The target is bacterial peptide deformylase, the enzyme that removes the formyl group from newly made proteins. The site combines nonpolar side chains and exposed backbone with charged residues, many of them acidic.

Target sequence: MVHCRQQKKSTITEDVLRDIPMSIQRIYQYPEPVLRQKTEKIATFDNGLAQLVEDMAETMYDAPGIGLAAPQIGKSIKLIVVDISEDKEGEKKFMPLVNPEIVAHEGNQIDEEGCLSVPELTANVKRYQKVTVAYQDLQGQAHELSTENRFAVVLQHEIDHLNGILFIDHLSPLKRNLYKKKVKKWLEK

Starting minibinder, 64 residues: SEEEEDREIRERLREILATPNTEEDAEYLFRLRSRMKGISEEARKLFRDAIRKYWRKGLLKPQI

Here is the predicted structure of the unmutated complex.
């Protein structure tokens, strides 16, 4: 059974699958329900987690984007990856944050945001100017990171995903409803 | 057809990569993201290159 399918359709499929990156995940888009689901803390720090982080980073870079949260790839767990390459050509540096949580904040800023899960929309969003984020690395060791300005925006945006919050939730009801209508028209096509 | 759309996308992206950045092309790239479902890997690679070209010049915001 298996070898017959492998020799005809599966041989082509097997070779094509080896040429296609197996790590690239589907990115879920508003209004798919997984983006709103409760997420669970990660308690097991094993090779599966490390592989998932690699898959998320490759998915983020392929999209391309500079941040990705696990709910965006259909996994309801408290995990994010963020790019730290500072847009340098050819550089792929990213940081995984496990169980990240904002534990302190200061000030306010407004920055224009877009999201891989919210296509064809950017908008100004009010965020804290400075944040301190508690998180765990891939070995489960606890860390704190204090940052400000644009990187603070990225972290707040990604951590929101872990709480079922999209950046459109920060917009006025009018702007949010206009986008909802736009998406409804796309889905009716 | 999907093959025809893929070819048009690839041709447009090659032109964008070969020419100076413009606001018109930045707008095209911004909207193209929603049309990339089911396109070839070659088109995806060109798209990633074009997007980063525009990010480095400040004409597009990185997606977060």
């Amino acid at each position: 059974m298996v070898h017959c399918r492998q020799q005809k359709k599966s041989t082509i499929t097997e070779d094509v699958l080896r040429d296609i990156p197996m790590s690239i995940q589907r990115i879920y888009q508003y209004p798919e329900p997984v983006l709103r689901q409760k997420t669970e803390k990660i308690a097991t720090f094993d090779n599966g987690l490390a592989q998932l982080v690699e898959d998320m980073a490759e998915t983020m870079y392929d999209a391309p984007g500079i941040g990705l949260a696990a709910p965006q790839i259909g996994k309801s767990i408290k995990l994010i990856v963020v790019d730290i390459s500072e847009d340098k050509e050819g550089e792929k540096k990213f940081m995984p944050l496990v169980n990240p949580e904002i534990v302190a904040h200061e000030g306010n800023q407004i920055d224009e945001e877009g999201c891989l899960s919210v296509p064809e929309l950017t908008a100004n969003v009010k965020r804290y100017q400075k944040v301190t984020v508690a998180y765990q690395d891939l070995q489960g060791q606890a860390h704190e990171l204090s940052t400000e300005n644009r990187f603070a925006v990225v972290l707040q945006h990604e951590i929101d995903h872990l709480n079922g919050i999209l950046f459109i939730d920060h917009l006025s009801p009018l702007k949010r409803n206009l986008y909802k209508k736009k998406v409804k028209k796309w889905l009716e096509k | 057809s999907e093959e025809e759309e893929d070819r048009e996308i690839r041709e447009r992206l090659r032109e964008i990569l070969a020419t100076p950045n413009t606001e018109e092309d930045a707008e095209y790239l911004f909207r193209l993201r929603s049309r990339m479902k089911g396109i070839s890997e070659e088109a995806r690679k060109l798209f990633r290159d074009a997007i980063r070209k525009y990010w480095r010049k400040g004409l597009l915001k990185p997606q977060i």

All structures and binding outcomes here are computed predictions, not laboratory measurements. Each round makes replacements in the binder and compares the result with the baseline, the best design so far.

Problem 1. Arginine 33 goes to lysine, arginine 56 to asparagine and glutamine 63 to leucine. Arg33 hydrogen-bonds to the backbone of target Ala63, and Arg56 rests against target Glu89. Gln63 hydrogen-bonds to the target backbone at Ile66 and Cys115. Is this variant predicted to bind better than the baseline?

Solution. No, it is predicted to be a poorer binder. It cannot be placed reliably on the target. Lost polar contacts may be responsible, but no single replacement can be blamed.

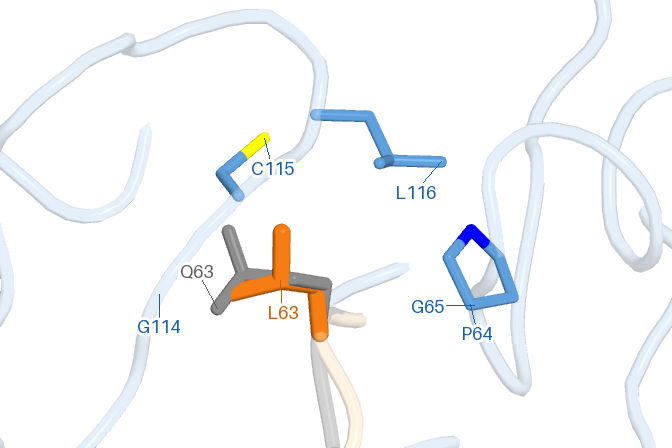
Glutamine 63 to leucine near target Gly114, Cys115 and Leu116, with the old side chain gray, the new one orange and target residues blue. Throughout, dashed lines are the polar contacts of just the one model drawn; only those that persist from model to model count as bonds in the text.

Problem 2. Phenylalanine 30 goes to glutamine, arginine 44 to tryptophan and proline 62 to glutamine. Phe30 lies against target Glu120, Leu121 and Thr122, Arg44 forms a salt bridge with target Asp62, and Pro62 touches target Ile66 and Arg150. Does this improve predicted binding?

Solution. No, predicted binding worsens, and the binder's position becomes uncertain. Nonpolar packing and a charge pair are disturbed together, so their effects cannot be separated.

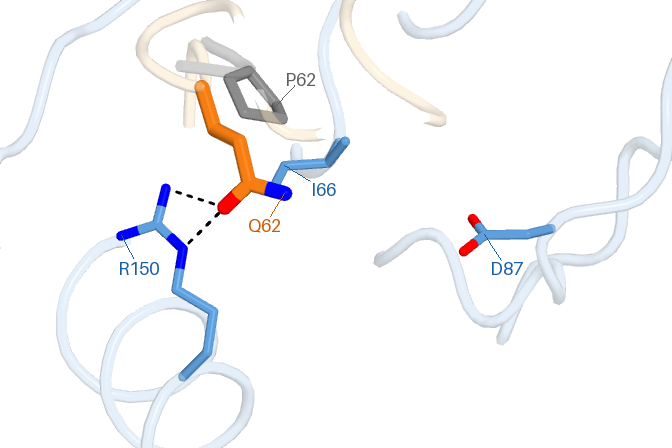
Proline 62 to glutamine, near target Ile66, Asp87 and Arg150.

Problem 3. Binder Arg48 lies against target Asp62 and Pro64, forming a salt bridge with the aspartate. What affinity change is expected from arginine 48 to methionine?

Solution. A decrease is expected, and no dependable bound arrangement emerges. Methionine is long and flexible but uncharged, which suggests that the salt bridge matters.

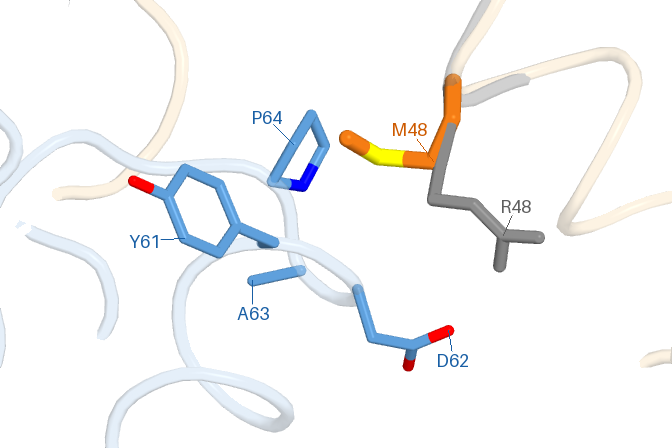
Arginine 48 to methionine, overlaid on the baseline pose near target Asp62 and Pro64.

Problem 4. Arginine 31 goes to asparagine, lysine 61 to glycine and isoleucine 64 to asparagine. Arg31 and Lys61 form salt bridges with target Glu120 and Asp111, respectively. Ile64 nestles among target Ile66, Glu113, Val154 and His157. Does this round favor or disfavor binding?

Solution. It disfavors predicted binding and leaves the new contacts unresolved. Removing two positive charges could hurt, as could putting an amide in a largely nonpolar pocket.

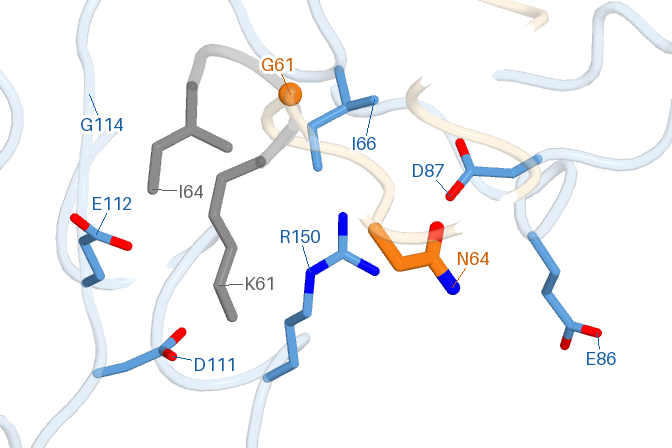
Isoleucine 64 to asparagine and lysine 61 to glycine, overlaid on the baseline pose near target Ile66, Asp111 and Glu112.

Problem 5. Binder Arg48 still pairs with target Asp62 and touches target Pro64. How does arginine 48 to leucine change binding?

Solution. It greatly erodes predicted binding, with no trustworthy placement on the target. Like methionine, leucine cannot form the salt bridge, and its shorter, branched shape may fit even less well.

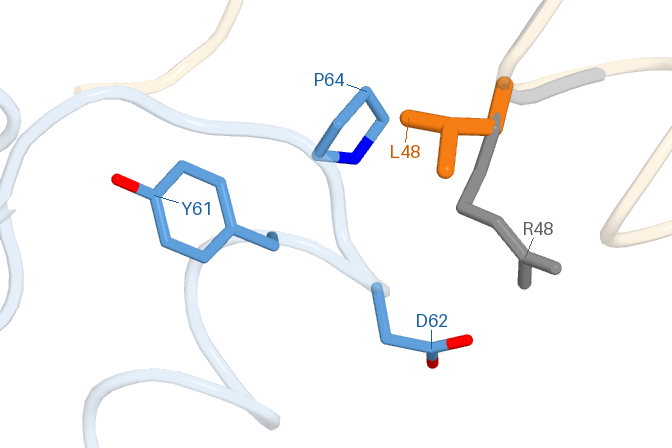
Arginine 48 to leucine, overlaid on the baseline pose near target Tyr61, Asp62 and Pro64.

Problem 6. Binder Lys37 sits in a loop and has no lasting contact with the target. Does lysine 37 to glutamine lose or gain affinity?

Solution. It gains predicted affinity and joins the baseline. Gln37 meets target Arg26 and Ile27 and hydrogen-bonds to the latter's backbone. A neutral amide probably approaches that arginine more easily than a positive lysine does.

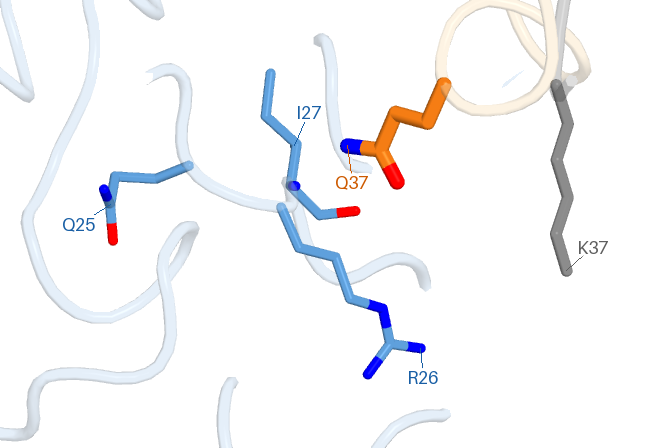
Lysine 37 to glutamine, near target Gln25, Arg26 and Ile27.

Problem 7. Arg31, in the binder's second helix, rests against target Glu120 in a salt bridge. Does arginine 31 to asparagine alone make a better binder?

Solution. No, the prediction is a poorer binder with an uncertain pose. Asparagine probably lacks the reach and charge that suit this glutamate.

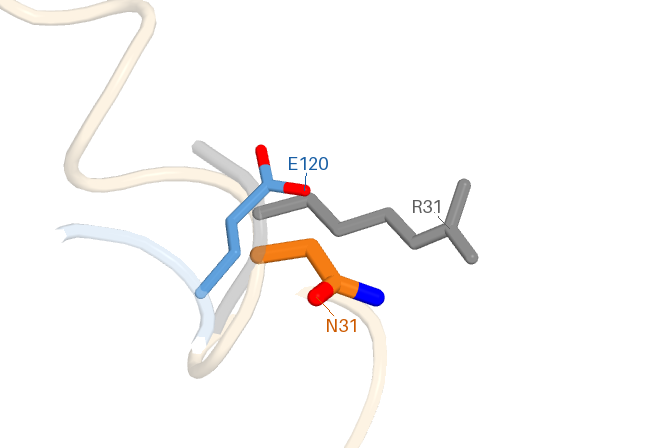
Arginine 31 to asparagine, near target Glu120.

Problem 8. The binder's terminal Ile64 sits among target Ile66, Glu113, Val154 and His157, while its backbone hydrogen-bonds to target Gly114 and His157. Does isoleucine 64 to phenylalanine improve binding?

Solution. Yes, predicted binding improves greatly, and the replacement is kept. Phe64 retains those contacts, reaches target Val153 and adds a backbone hydrogen bond with target Leu116. Binder Lys61 also gains a salt bridge with target Glu112. The larger ring likely fills the pocket more completely.

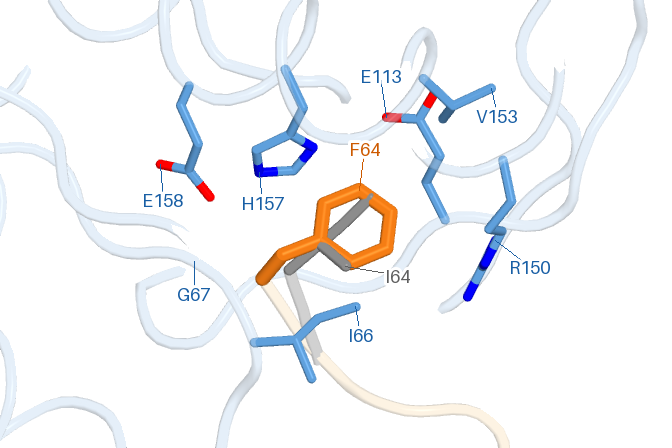
Isoleucine 64 to phenylalanine, near target Ile66, Glu113, Val153 and His157.

Problem 9. Arg52, in the binder's third helix, only grazes target Tyr61 and Pro64. What affinity change is expected from arginine 52 to glutamate?

Solution. An increase is expected, so this variant becomes the baseline. Glu52 forms a salt bridge with target Lys92. Reversing the charge apparently gives an underused position a partner.

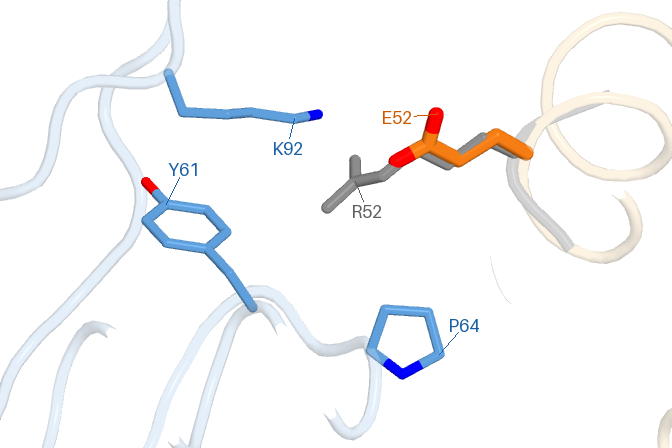
Arginine 52 to glutamate, near target Tyr61, Pro64 and Lys92.

Problem 10. Arg56, further along that helix, now brushes target Lys88 and Glu89. Does arginine 56 to methionine favor or disfavor binding?

Solution. It disfavors modelled binding. Met56 keeps only a faint contact with target Lys88, and binder Lys61 loses its salt bridge with target Asp111. Positive charge near target Glu89 may help, but such light contacts do not settle the cause.

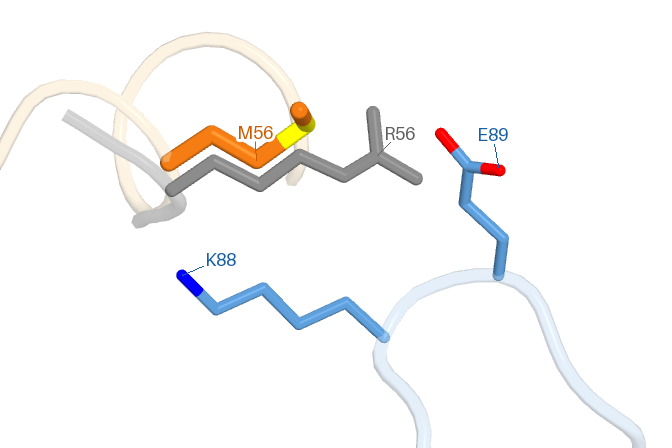
Arginine 56 to methionine, near target Lys88 and Glu89.

Problem 11. Asparagine 21 goes to alanine, arginine 31 to lysine and isoleucine 39 to lysine. Arg31 pairs with target Glu120, while the other two sit in loops without consistent target contact. How does binding change?

Solution. Predicted binding is boosted, and all three replacements carry forward. Lys31 still lies against target Glu120, though without the salt bridge, and Ala21 and Lys39 find no stable partner. Binder Lys61 loses its bridge to target Asp111 here too, so that pair seems dispensable. The contacts do not explain the gain, and no one replacement can take the credit.

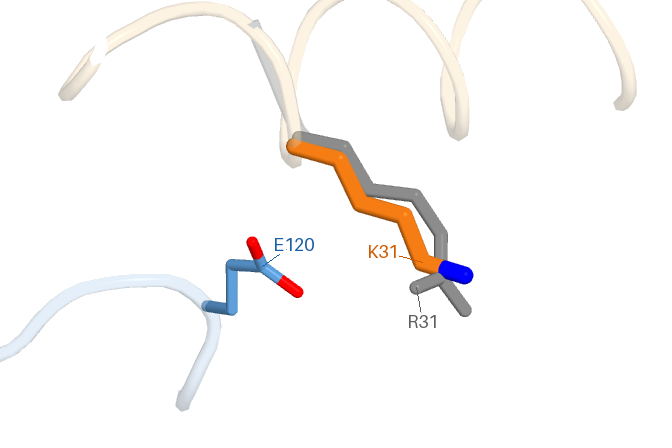
Arginine 31 to lysine, near target Glu120.

Problem 12. Trp55, in the binder's third helix, leans on target Pro64 and Lys88. Does tryptophan 55 to glutamine lose or gain affinity?

Solution. Neither is predicted, so the baseline stands. Gln55 merely skims target Lys88. Binder Glu52 loses its salt bridge, binder Arg56 gains one with target Glu89, and binder Arg33 shifts its hydrogen bonds to the backbone of target Ala63 and Pro64. These changes may offset one another.

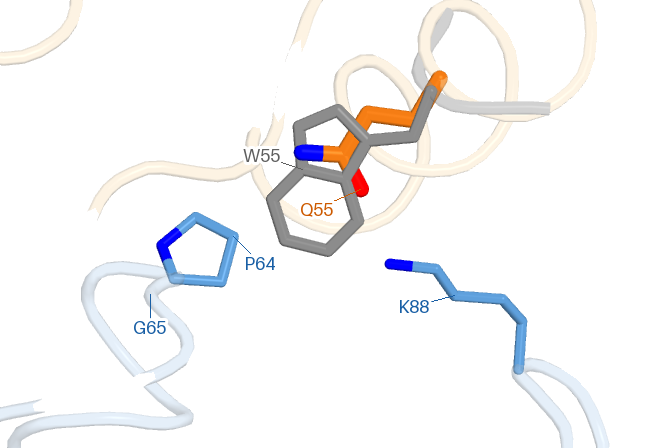
Tryptophan 55 to glutamine, near target Pro64, Gly65 and Lys88.

Problem 13. Binder Ile51, one helical turn earlier, also rests on target Pro64. Does isoleucine 51 to alanine make a better binder?

Solution. No, the two are predicted to be on par, and Ile51 stays. Ala51 hardly reaches the proline. Binder Arg33 and Phe64 each lose a hydrogen bond, while binder Arg56 settles against target Lys88. Neighboring side chains may cover the proline well enough.

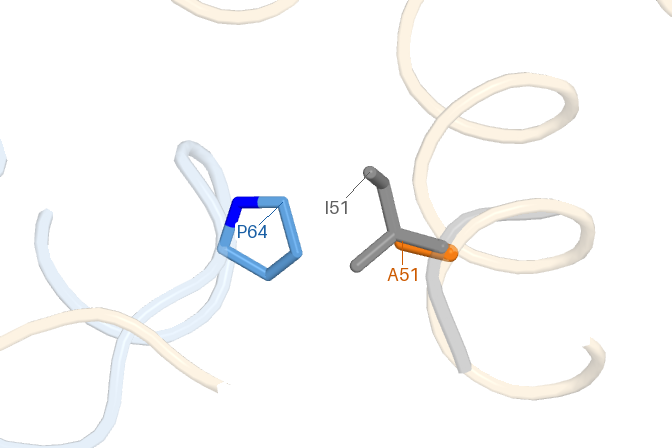
Isoleucine 51 to alanine, near target Pro64.

Problem 14. Glu41, in the binder's third helix, sits close to another negative residue, target Asp19. Does glutamate 41 to arginine improve binding?

Solution. No, the computed effect is roughly neutral, and it is not kept. Arg41 does form a salt bridge with target Asp19. Surrounding water may weaken both the old repulsion and the new attraction.

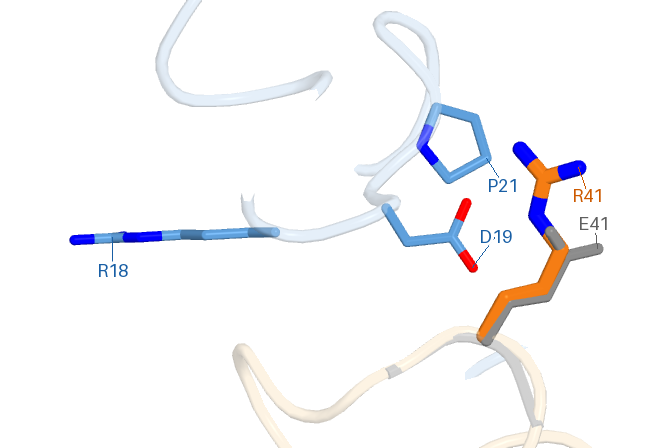
Glutamate 41 to arginine, near target Arg18, Asp19 and Pro21.

Problem 15. Arg33, in the binder's second helix, now hydrogen-bonds to the backbone of target Cys115 and Leu116 and lies against that leucine. What affinity change is expected from arginine 33 to phenylalanine?

Solution. None to speak of is expected, and the baseline holds. Phe33 contacts target Ala63, Pro64 and Leu116. Binder Gln63 gains a hydrogen bond to target Cys115, while binder Phe64 loses one to target His157. Nonpolar packing may make up for the arginine's lost bonds.

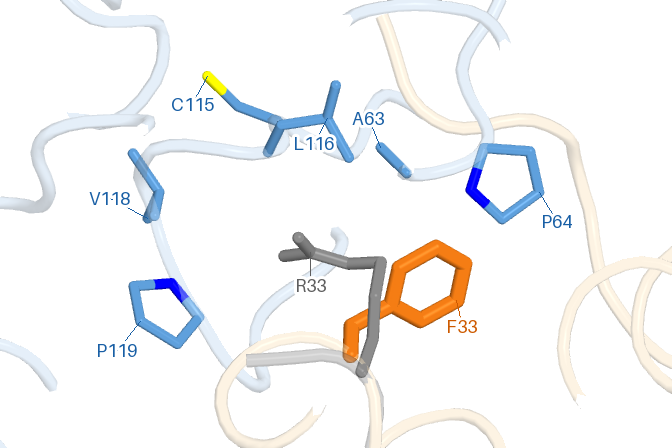
Arginine 33 to phenylalanine, near target Ala63, Pro64, Cys115 and Leu116.

The best design comes from round 11 and is predicted to bind far better than the start, with a confidently modelled interface. It carries Ala21, Lys31, Gln37, Lys39, Glu52 and Phe64.

Final sequence: SEEEEDREIRERLREILATPATEEDAEYLFKLRSRMQGKSEEARKLFRDAIEKYWRKGLLKPQF

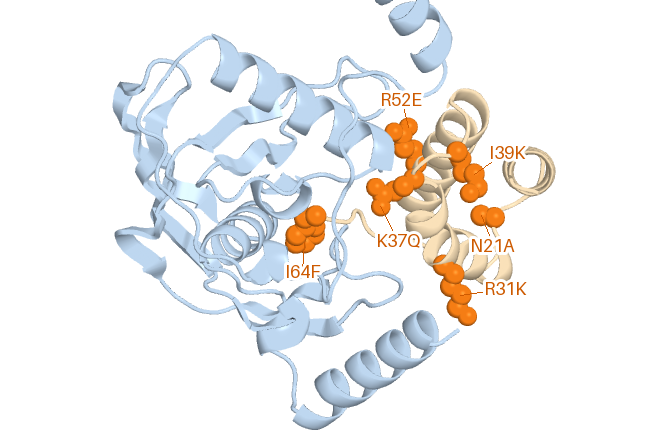
The final complex, with the target pale blue, the binder pale orange and side chains that differ from the start as orange spheres.

Above all, the predictions favor an aromatic ring at binder position 64, in the pocket around target Ile66, Val153 and His157, and arginine at 48, facing target Asp62. They also favor a neutral amide at 37 for the backbone of target Ile27, an acid at 52 for target Lys92, and a long, positive side chain at 31 beside target Glu120. Binder Phe30, Arg44, Lys61, Pro62 and Gln63 line the interface too, though they are tested only in combinations. Positions 33, 41, 51 and 55 each tolerate the replacement tried, without predicted gain.

The predictions argue against nonpolar replacements at 48, a short neutral side chain at 31 and methionine at 56. A small polar residue at 64 is also suspect, though it is never tested alone.